Q: The target is a LEUNIG-like transcriptional corepressor from Mesangiospermae, perhaps only one domain of it. The binder is an antibody Fv, numbered sequentially along each chain. Here are the sequences.
Target: MLRSEILCAFFFSPTQAVLWYTDTLKPKSTLEEHSCLITDVRFSPSMSRFATSSFDKTVRVWDADSPGYSLRTFSGHSGNVMSLDFHPTKDDLICSCDGDGEIRYWSINHGSCARVFKGGTAPGTAQLRFQPRFGKYLALAAENVVSILDAETQNCRHSLQVN
Starting antibody: VH: QVQLEQSGAEVKKPGSSVKVSCKASGPRFLYIFTSWVRQAPGQGLEWMGRITPYFGTINYAQKFQGRVTFTADKSTATSYMELRSLKSEDTAVYYCARPLTTDPNSPMEVWGLGTTVTVSS VL: DIVMTQSPLSLPVIPGEPASISCRSSQSVVDSGGDNRLDWYLQKPGQSPQLLIYLASNRASGVPDRFSGSGSGTDFTLTISRVEAEDVGVYYCLQGLHDFPFTFGGGTKLEIK

A model of the two together, with the target as the first chain:
């Protein structure tokens, strides 16, 4: 399925995103299920799915070919969801973080939260990314602290405070 | 607006099988769990399991593992529960139920009217 | 399997008076996200079950304010502040942890005196 390689998402309004064909620059779909600001959009490694995070405290998963309705709605974050990422080699695994510093792993196929943990002590806005290609590490930037965590054990390997 | 239509009552002999259908009205049939719950005469509710057609994710209660099969047909928006090797203890009303959202933790909010299955020799 | 124990088994009530139904689980029904996976259902005579309360304390759409749920961990209570004639039926609690199976309590039959 090659159409996910030619798709991108673009925010159209605070609660909507638009999926586009990159080769023709024409709109494919408008994503309208989130009730608050959409904060992040990421494609799965296979490009067959993508996910959105929102201030409505949910992560939603969509089929890239048929995005009319979400496949999954993941709730459980107590704060606004600020960032998400797919594991680079596990098409089923998403991580997300909220404004309270909580990080969750979600299994799309099982439809469950696999892990809940804190990524550090910093409050407020957080961004996270899996290590490219291998996904052994999870990078978390929160406030003035950058943390590198082991993705499997969630143990902090490094913590750097930036002054 | 979501309604679940179940197939009609069945009378079966011990050792046979039964297949109960549950047709969904409304959107999102593929992405929402269909759960199956039974109630023997004069007794409480017993959860049998659930299926999400899109993912093929099926969770059977261990008690029924090996005797029950859940399936779904996208073209007709219909879920099926087949119970094999029927015993008199399987006499019950069989309900289908589902949530309103694609959140896997959403409760069973919409229920069918139930299908009475009677197993007698 | 998690055993759900309801009490009382039968609850006769005078209309207008409060009612309280207890549900206890053999182990915690708190999920990995900290939510109490405990729902309450009412089955009126001759009808399918209907959802009343989910996640221990949230009322389902269309459920009157006289119904409320409380509790956490292993001990939960459904409260009806003023029982009406239409509230008769059997009340069930359900634990919904994804360590399947989901299990129902044995039921509490609410009757008008």
């Amino acid at each position: 399925m090659l159409r996910s390689e030619i798709l991108c998402a673009f925010f159209f309004s605070p609660t909507q995103a638009v999926l586009w064909y990159t080769d023709t620059l024409k709109p494919k779909s408008t994503l309208e299920e989130h009730s608050c600001l959409i904060t992040d959009v990421r494609f799965s490694p296979s490009m067959s799915r993508f996910a959105t995070s929102s201030f409505d405290k949910t992560v939603r998963v969509w089929d890239a070919d048929s995005p009319g309705y979400s496949l999954r709605t993941f709730s459980g974050h107590s704060g606004n969801v600020m960032s998400l990422d797919f594991h680079p080699t596990k098409d089923d695994l998403i991580c997300s973080c909220d404004g309270d510093g909580e990080i969750r792993y979600w299994s799309i196929n099982h439809g469950s939260c696999a892990r809940v943990f804190k990524g550090g002590t910093a409050p407020g806005t957080a961004q996270l990314r899996f290590q490219p290609r291998f996904g052994k590490y999870l990078a978390l930037a929160a406030e003035n602290v950058v943390s590198i965590l082991d993705a499997e054990t969630q143990n902090c390997r490094h913590s750097l405070q930036v002054n | 607006q979501v309604q679940l239509e179940q197939s009609g009552a069945e009378v079966k002999k011990p050792g046979s099988s039964v297949k109960v259908s549950c047709k969904a009205s409304g959107p999102r049939f593929l992405y929402i769990f269909t759960s199956w719950v039974r109630q023997a005469p004069g007794q409480g509710l017993e959860w049998m399991g659930r299926i999400t057609p899109y993912f093929g994710t099926i969770n059977y209660a261990q008690k029924f593992q090996g005797r029950v099969t859940f399936t779904a047909d996208k073209s007709t928006a219909t879920s099926y529960m087949e119970l094999r090797s029927l015993k008199s203890e399987d006499t019950a009303v069989y309900y289908c139920a589902r949530p309103l959202t694609t959140d896997p933790n959403s409760p069973m909010e919409v229920w069918g009217l139930g299908t009475t299955v009677t197993v007698s020799s | 399997d998690i055993v759900m124990t309801q009490s009382p088994l039968s609850l006769p009530v005078i209309p207008g008076e409060p009612a309280s139904i207890s549900c206890r689980s053999s182990q915690s029904v708190v999920d990995s996200g900290g939510d109490n996976r405990l729902d309450w259902y009412l089955q009126k005579p001759g009808q399918s079950p209907q959802l009343l309360i989910y996640l221990a304390s949230n009322r389902a759409s269309g459920v009157p304010d006289r119904f409320s749920g409380s509790g956490s961990g292993t001990d939960f209570t459904l409260t009806i502040s003023r029982v009406e004639a239409e509230d008769v039926g059997v009340y069930y609690c359900l634990q919904g942890l994804h360590d399947f199976p989901f299990t129902f309590g044995g039921g509490t039959k609410l009757e008008i005196k």
How does the starting design sit?

A: Everything here is computed, structures and binding effects alike; none of these proteins has been made or assayed. In the model, the heavy chain does most of the work, lying along target residues 69 to 75, a loop-strand-loop stretch. HC P27, R28 and Y31 pack on target Y69, and R28 also forms a salt bridge with target E33. HC Y54 hydrogen-bonds to D63 and packs on L71, while F55 covers L71, R72, I108 and N109. In CDR-H3, T102 hydrogen-bonds to S70 and T73, D103 hydrogen-bonds to S75, and P104 packs on R72 and G111. The light chain adds a hydrogen bond from the backbone of G33 to R104. This design is the first baseline.

Q: Take a variant with two heavy-chain mutations, HC Y54N in CDR-H2 and HC D103Y in CDR-H3. Does the pair strengthen or weaken the complex with the target?

A: It weakens it, by a large predicted margin, so the baseline stays. Y54 gives up an aromatic ring that packs on L71 and a hydrogen bond to D63; D103 gives up its contacts with T73 and S75. The model can't place the new side chains reliably, so their contacts are unknown. One likely factor is the loss of the acid at 103, but the pair doesn't separate the two effects.

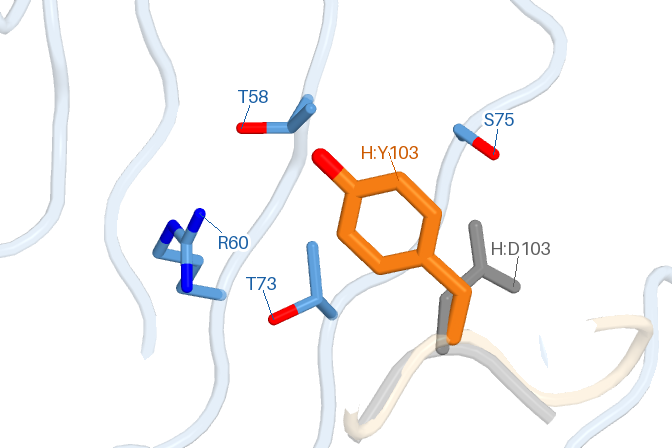
HC D103Y near target T73 and S75, with the old side chain in gray, the new one in orange and the target in blue. The close-ups each come from a single predicted structure, whose polar contacts are dashed; the description keeps to bonds found in a majority of the models.

Q: Now HC D103H alone, on the same baseline. Tell me what it does to affinity for the target.

A: It lowers it, again by a large predicted margin, and the baseline is unchanged. With a single mutation, the effect belongs to position 103. The aspartate packs on T73 and hydrogen-bonds to S75; the histidine has no dependable modelled pose. Histidine is bulkier and lacks aspartate's negative charge, which probably suits this spot poorly.

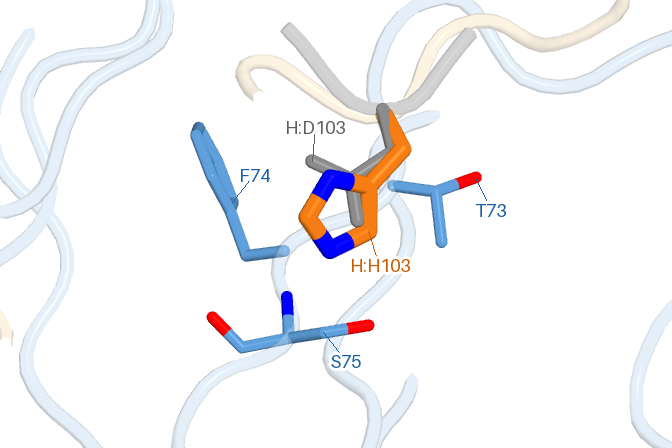
HC D103H beside target T73, F74 and S75.

Q: Next, HC T57A in CDR-H2 with LC S32G in CDR-L1. Tighter or looser binding?

A: Looser, the model predicts, and plainly so; neither mutation is kept. The old contacts are slight: HC T57 grazes N109, and LC S32 grazes C113 and V116. Both mutations trim a small polar side chain, but contacts this light don't explain the drop, and the new pose is too uncertain to help.

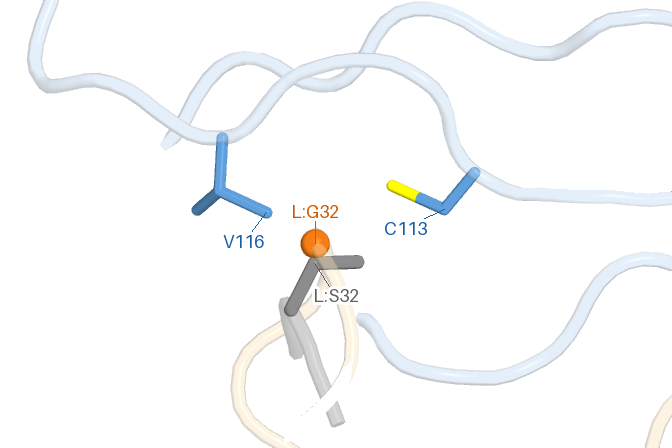
LC S32G near target C113 and V116.

Q: Assume HC Y54H, HC F55M, HC D103K and LC H98D were introduced together. Is binding to the target predicted to drop?

A: Yes, it's predicted to drop sharply, and the baseline holds. Three of the four positions carry real contacts: Y54 with D63 and L71, F55 with L71, R72, I108 and N109, and D103 with T73 and S75. LC H98 only skims G111. No trustworthy pose emerges for the replacements. Swapping an acid for a base at 103 may well contribute, given the D103H result, but the shares of the others can't be separated.

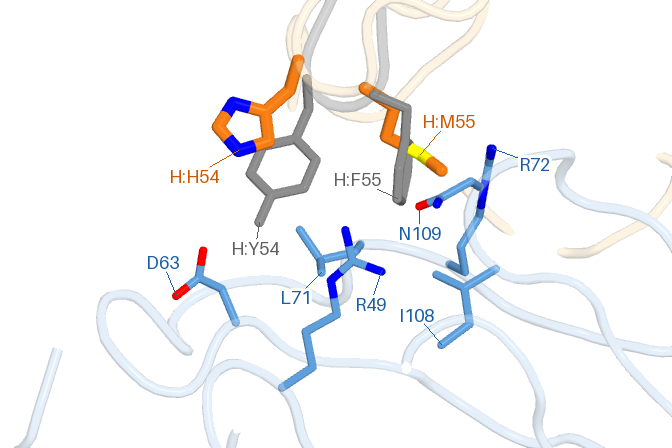
HC Y54H and F55M laid onto the earlier pose, near target D63, L71, R72, I108 and N109.

Q: Should the combination of HC P27S, HC Y31V, HC F33L and HC T102S be considered a gain-of-binding variant?

A: No, it's predicted to lose binding, plainly rather than drastically, so all four are dropped. P27 and Y31 pack on Y69, Y31 also reaches L71, and F33 brushes R72. T102 is the busiest, bonding to S70 and T73 and packing on S70, L71 and R72. The variant's own contacts can't be read with confidence. Less side-chain surface at Y31 and T102 may be part of the cause, though no single mutation can be blamed.

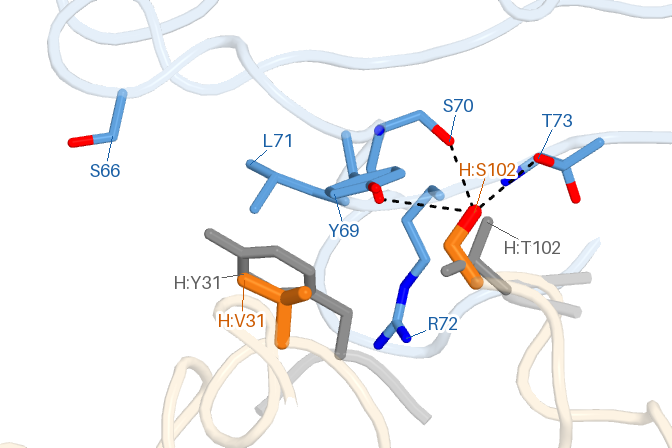
HC Y31V and T102S near target Y69, S70, L71, R72 and T73.

Q: What about HC F33Y alone, in CDR-H1? Does it strengthen or weaken the complex?

A: It strengthens it, by a plain predicted margin, and Y33 joins the baseline. The contacts don't say why. F33 barely meets R72, and the new tyrosine shows no lasting contact with the target. Its added hydroxyl makes the side chain more polar, but nothing in this pose ties that to the gain.

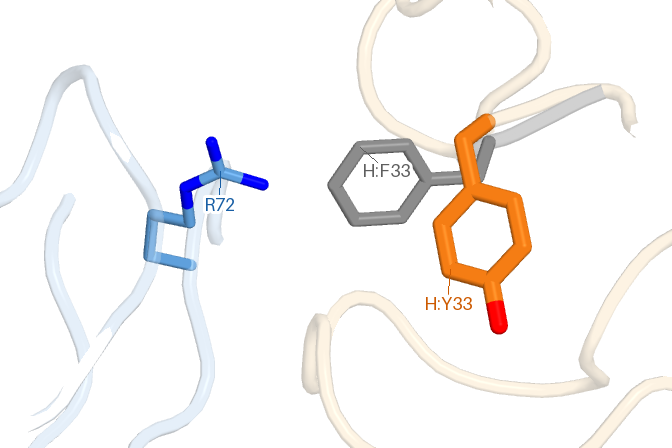
HC F33Y near target R72.

Q: On that new baseline, tell me what HC R28H, HC Y31R, HC F55L and LC S32G together do to affinity.

A: They lower it, with a large predicted loss, and none is adopted. R28 forms the salt bridge with E33 and packs on Y69. Y31 now packs on S70 and L71, F55 covers its usual four residues, and the side chain of LC S32 hydrogen-bonds to the backbone of C113. The mutated interface has no reliable pose. Losing two aromatic rings, at 31 and 55, is a plausible cause, but the four effects remain tangled.

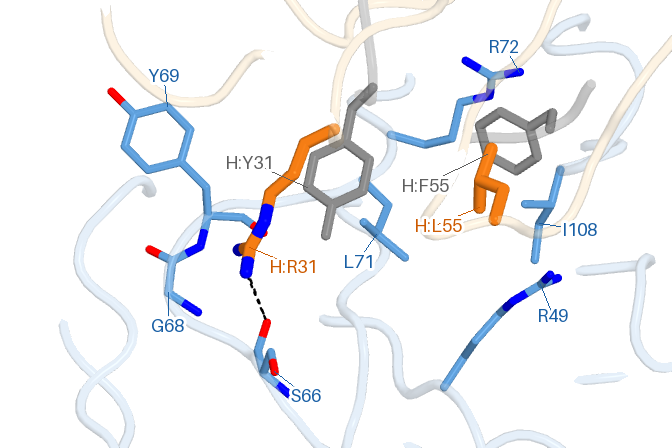
HC Y31R and F55L near target Y69, L71, R72 and I108.

Q: Now HC Y33F, which undoes the adopted mutation, plus HC T102P, HC P104T and LC S32L. Tighter or looser?

A: Looser, by a plain predicted margin, so Y33 and the rest of the baseline stay. This variant can be read. F33 packs on R72, T104 gains a backbone bond with T73 and packs on F74 and G111, and LC L32 packs on A114. Against that, P102 keeps its backbone bond with T73 but loses the side-chain hydrogen bonds to S70 and T73. Proline has no hydroxyl to make them, which may outweigh the added packing.

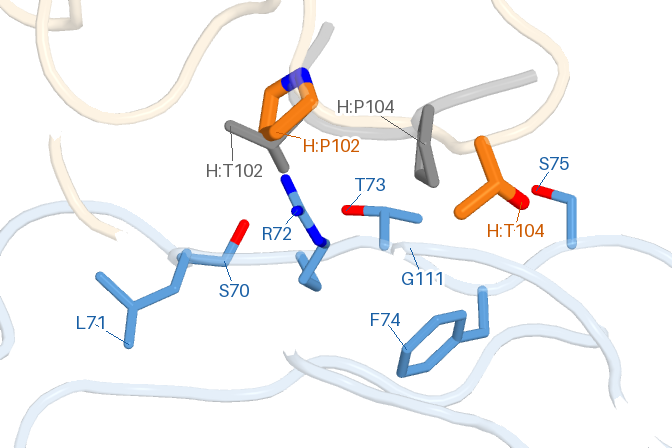
HC T102P and P104T near target S70, L71, R72, T73 and G111.

Q: Assume HC Y31M, HC F55D, HC D103Q and LC S32M were introduced. Is binding predicted to drop?

A: Yes, steeply, and the baseline is kept. Y31's packing on S70 and L71, F55's broad contact, D103's bond to S75 and LC S32's bond to the C113 backbone are all put at risk, and the replacements have no confident placement. A charged aspartate is probably a poor substitute for phenylalanine against L71 and I108, though the mutations at 31, 103 and 32 could each matter too.

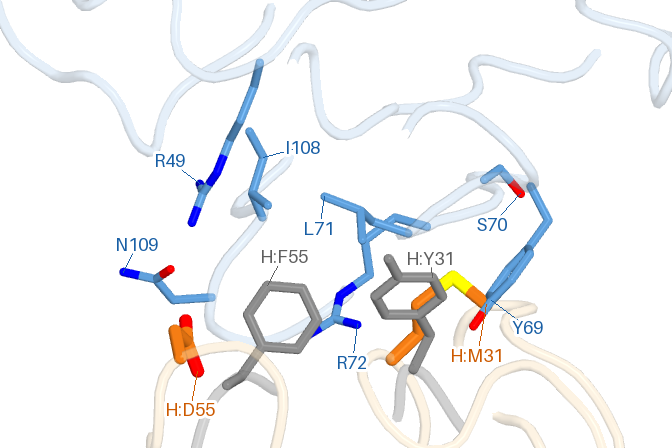
HC Y31M and F55D near target Y69, S70, L71, R72, I108 and N109.

Q: Should HC I32L, HC T52S, HC T57D and LC D35Y, taken together, be considered a gain-of-binding variant?

A: Yes, the set is predicted to gain binding plainly, and all four enter the baseline. T57 only grazes N109, whereas D57 forms a salt bridge with R72, a natural match of opposite charges. HC Y33 now hydrogen-bonds to R72 as well, and LC Y35, where the aspartate had no steady contact, packs on G76. HC L32 and S52 touch nothing steadily, as before. The new contacts plausibly account for the gain, but it belongs to the set.

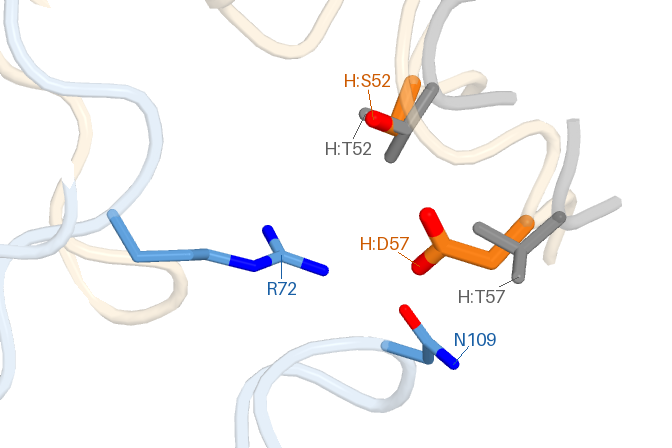
HC T52S and T57D near target R72 and N109.

Q: Then HC F55Y with LC G33S. Does the pair strengthen or weaken the complex?

A: It weakens it, by a large predicted margin, and both are rejected. F55 packs on L71, R72 and I108, while the backbone of LC G33 hydrogen-bonds to R104. Both mutations add a hydroxyl, and one or both sites may have no room for it. The model offers no firm pose to test that, and the pair doesn't show which mutation does the harm.

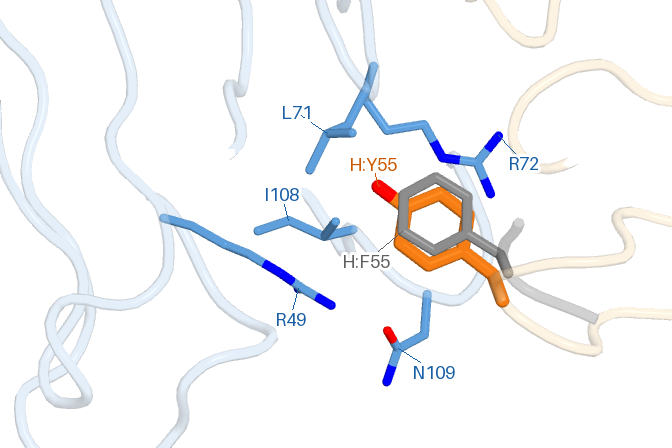
HC F55Y near target L71, R72, I108 and N109.

Q: Tell me what HC Y54F with LC S32K does to affinity.

A: It leaves it about unchanged, by prediction, so the baseline isn't updated. F54 still packs on L71 but loses the hydrogen bond to D63, having no hydroxyl. LC K32 makes only light contacts, much as S32 does, with A114 added. Either the D63 bond counts for little or the lysine offsets its loss; this pair can't say which.

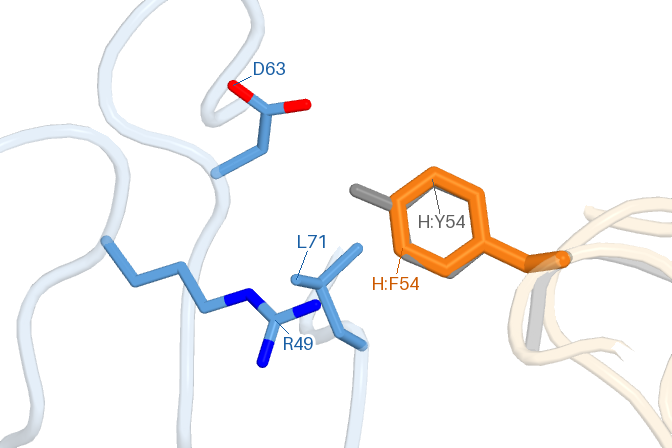
HC Y54F near target D63 and L71.

Q: Next, HC S106A in CDR-H3 and LC R37Y in CDR-L1. Tighter or looser?

A: Tighter, by a plain predicted margin, and both are carried forward. Neither old residue holds a steady contact; A106 still has none, and Y37 just grazes S75 and G76. The clearer change is nearby, where LC S32 now hydrogen-bonds to E102 and R104, while HC P27 loses its packing on Y69. Removing the arginine's positive charge near R104 might help, but the pair leaves that open.

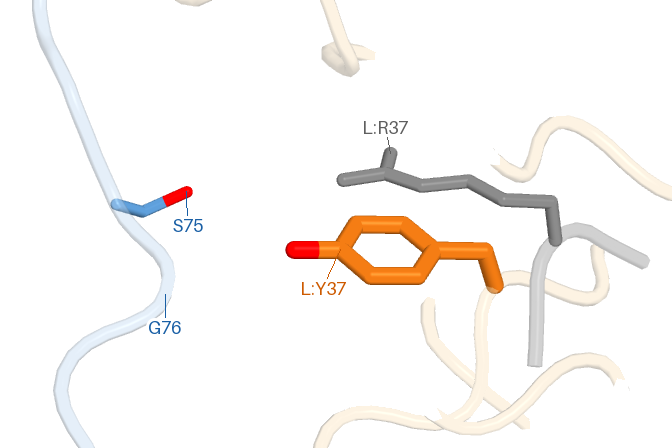
LC R37Y near target S75 and G76.

Q: And LC G33Y alone, on this baseline. Is binding predicted to drop?

A: Yes, by a large margin, and G33 stays. Here the glycine lightly touches G76, S78, E102 and R104. A single mutation puts the loss on this position. Tyrosine's bulk probably doesn't fit where glycine sits so close to the target, though its modelled pose is unreliable.

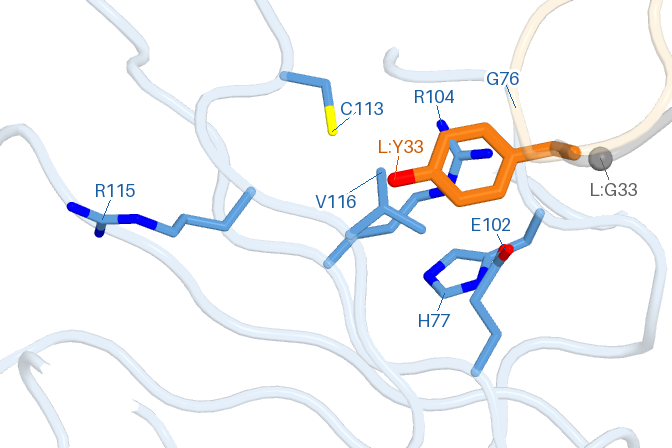
LC G33Y laid onto the earlier pose, near target G76, E102 and R104.

Q: Which design is the overall best?

A: The baseline that already holds HC I32L, F33Y, T52S, T57D and S106A with LC D35Y and R37Y. It's predicted to bind far better than the start, with moderate confidence in its interface.
Final design: VH: QVQLEQSGAEVKKPGSSVKVSCKASGPRFLYLYTSWVRQAPGQGLEWMGRISPYFGDINYAQKFQGRVTFTADKSTATSYMELRSLKSEDTAVYYCARPLTTDPNAPMEVWGLGTTVTVSS VL: DIVMTQSPLSLPVIPGEPASISCRSSQSVVDSGGYNYLDWYLQKPGQSPQLLIYLASNRASGVPDRFSGSGSGTDFTLTISRVEAEDVGVYYCLQGLHDFPFTFGGGTKLEIK

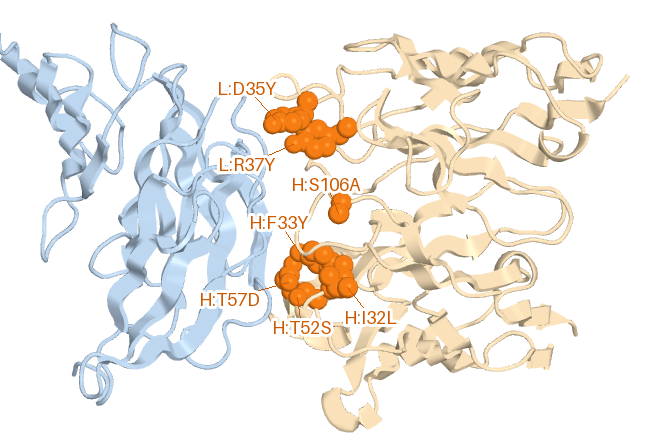
The whole final complex, with the target in pale blue, the binder in pale orange and the side chains that differ from the start as orange spheres.

Q: So what does this target want from a binder?

A: The predictions favor an aromatic and polar heavy-chain surface along target residues 69 to 75. Keep aspartate at HC 103: histidine alone costs a great deal, and tyrosine, lysine and glutamine all appear in variants that fare far worse. Keep phenylalanine at HC 55, since every variant with methionine, leucine, aspartate or tyrosine there loses heavily, though always alongside other mutations. With the same caution, keep tyrosine at HC 31 and threonine at HC 102. HC 54 wants an aromatic ring, and phenylalanine seems tolerable there. R72 appears to welcome an acid at HC 57 and a tyrosine at HC 33. On the light chain, keep glycine at 33, avoiding bulk there, and favor tyrosine at 35, which packs on G76 and bonds to the backbone of H77. Serine at 32 can hydrogen-bond to E102 and R104, and D31 adds a salt bridge with R104; no replacement tried at 32 comes with a gain.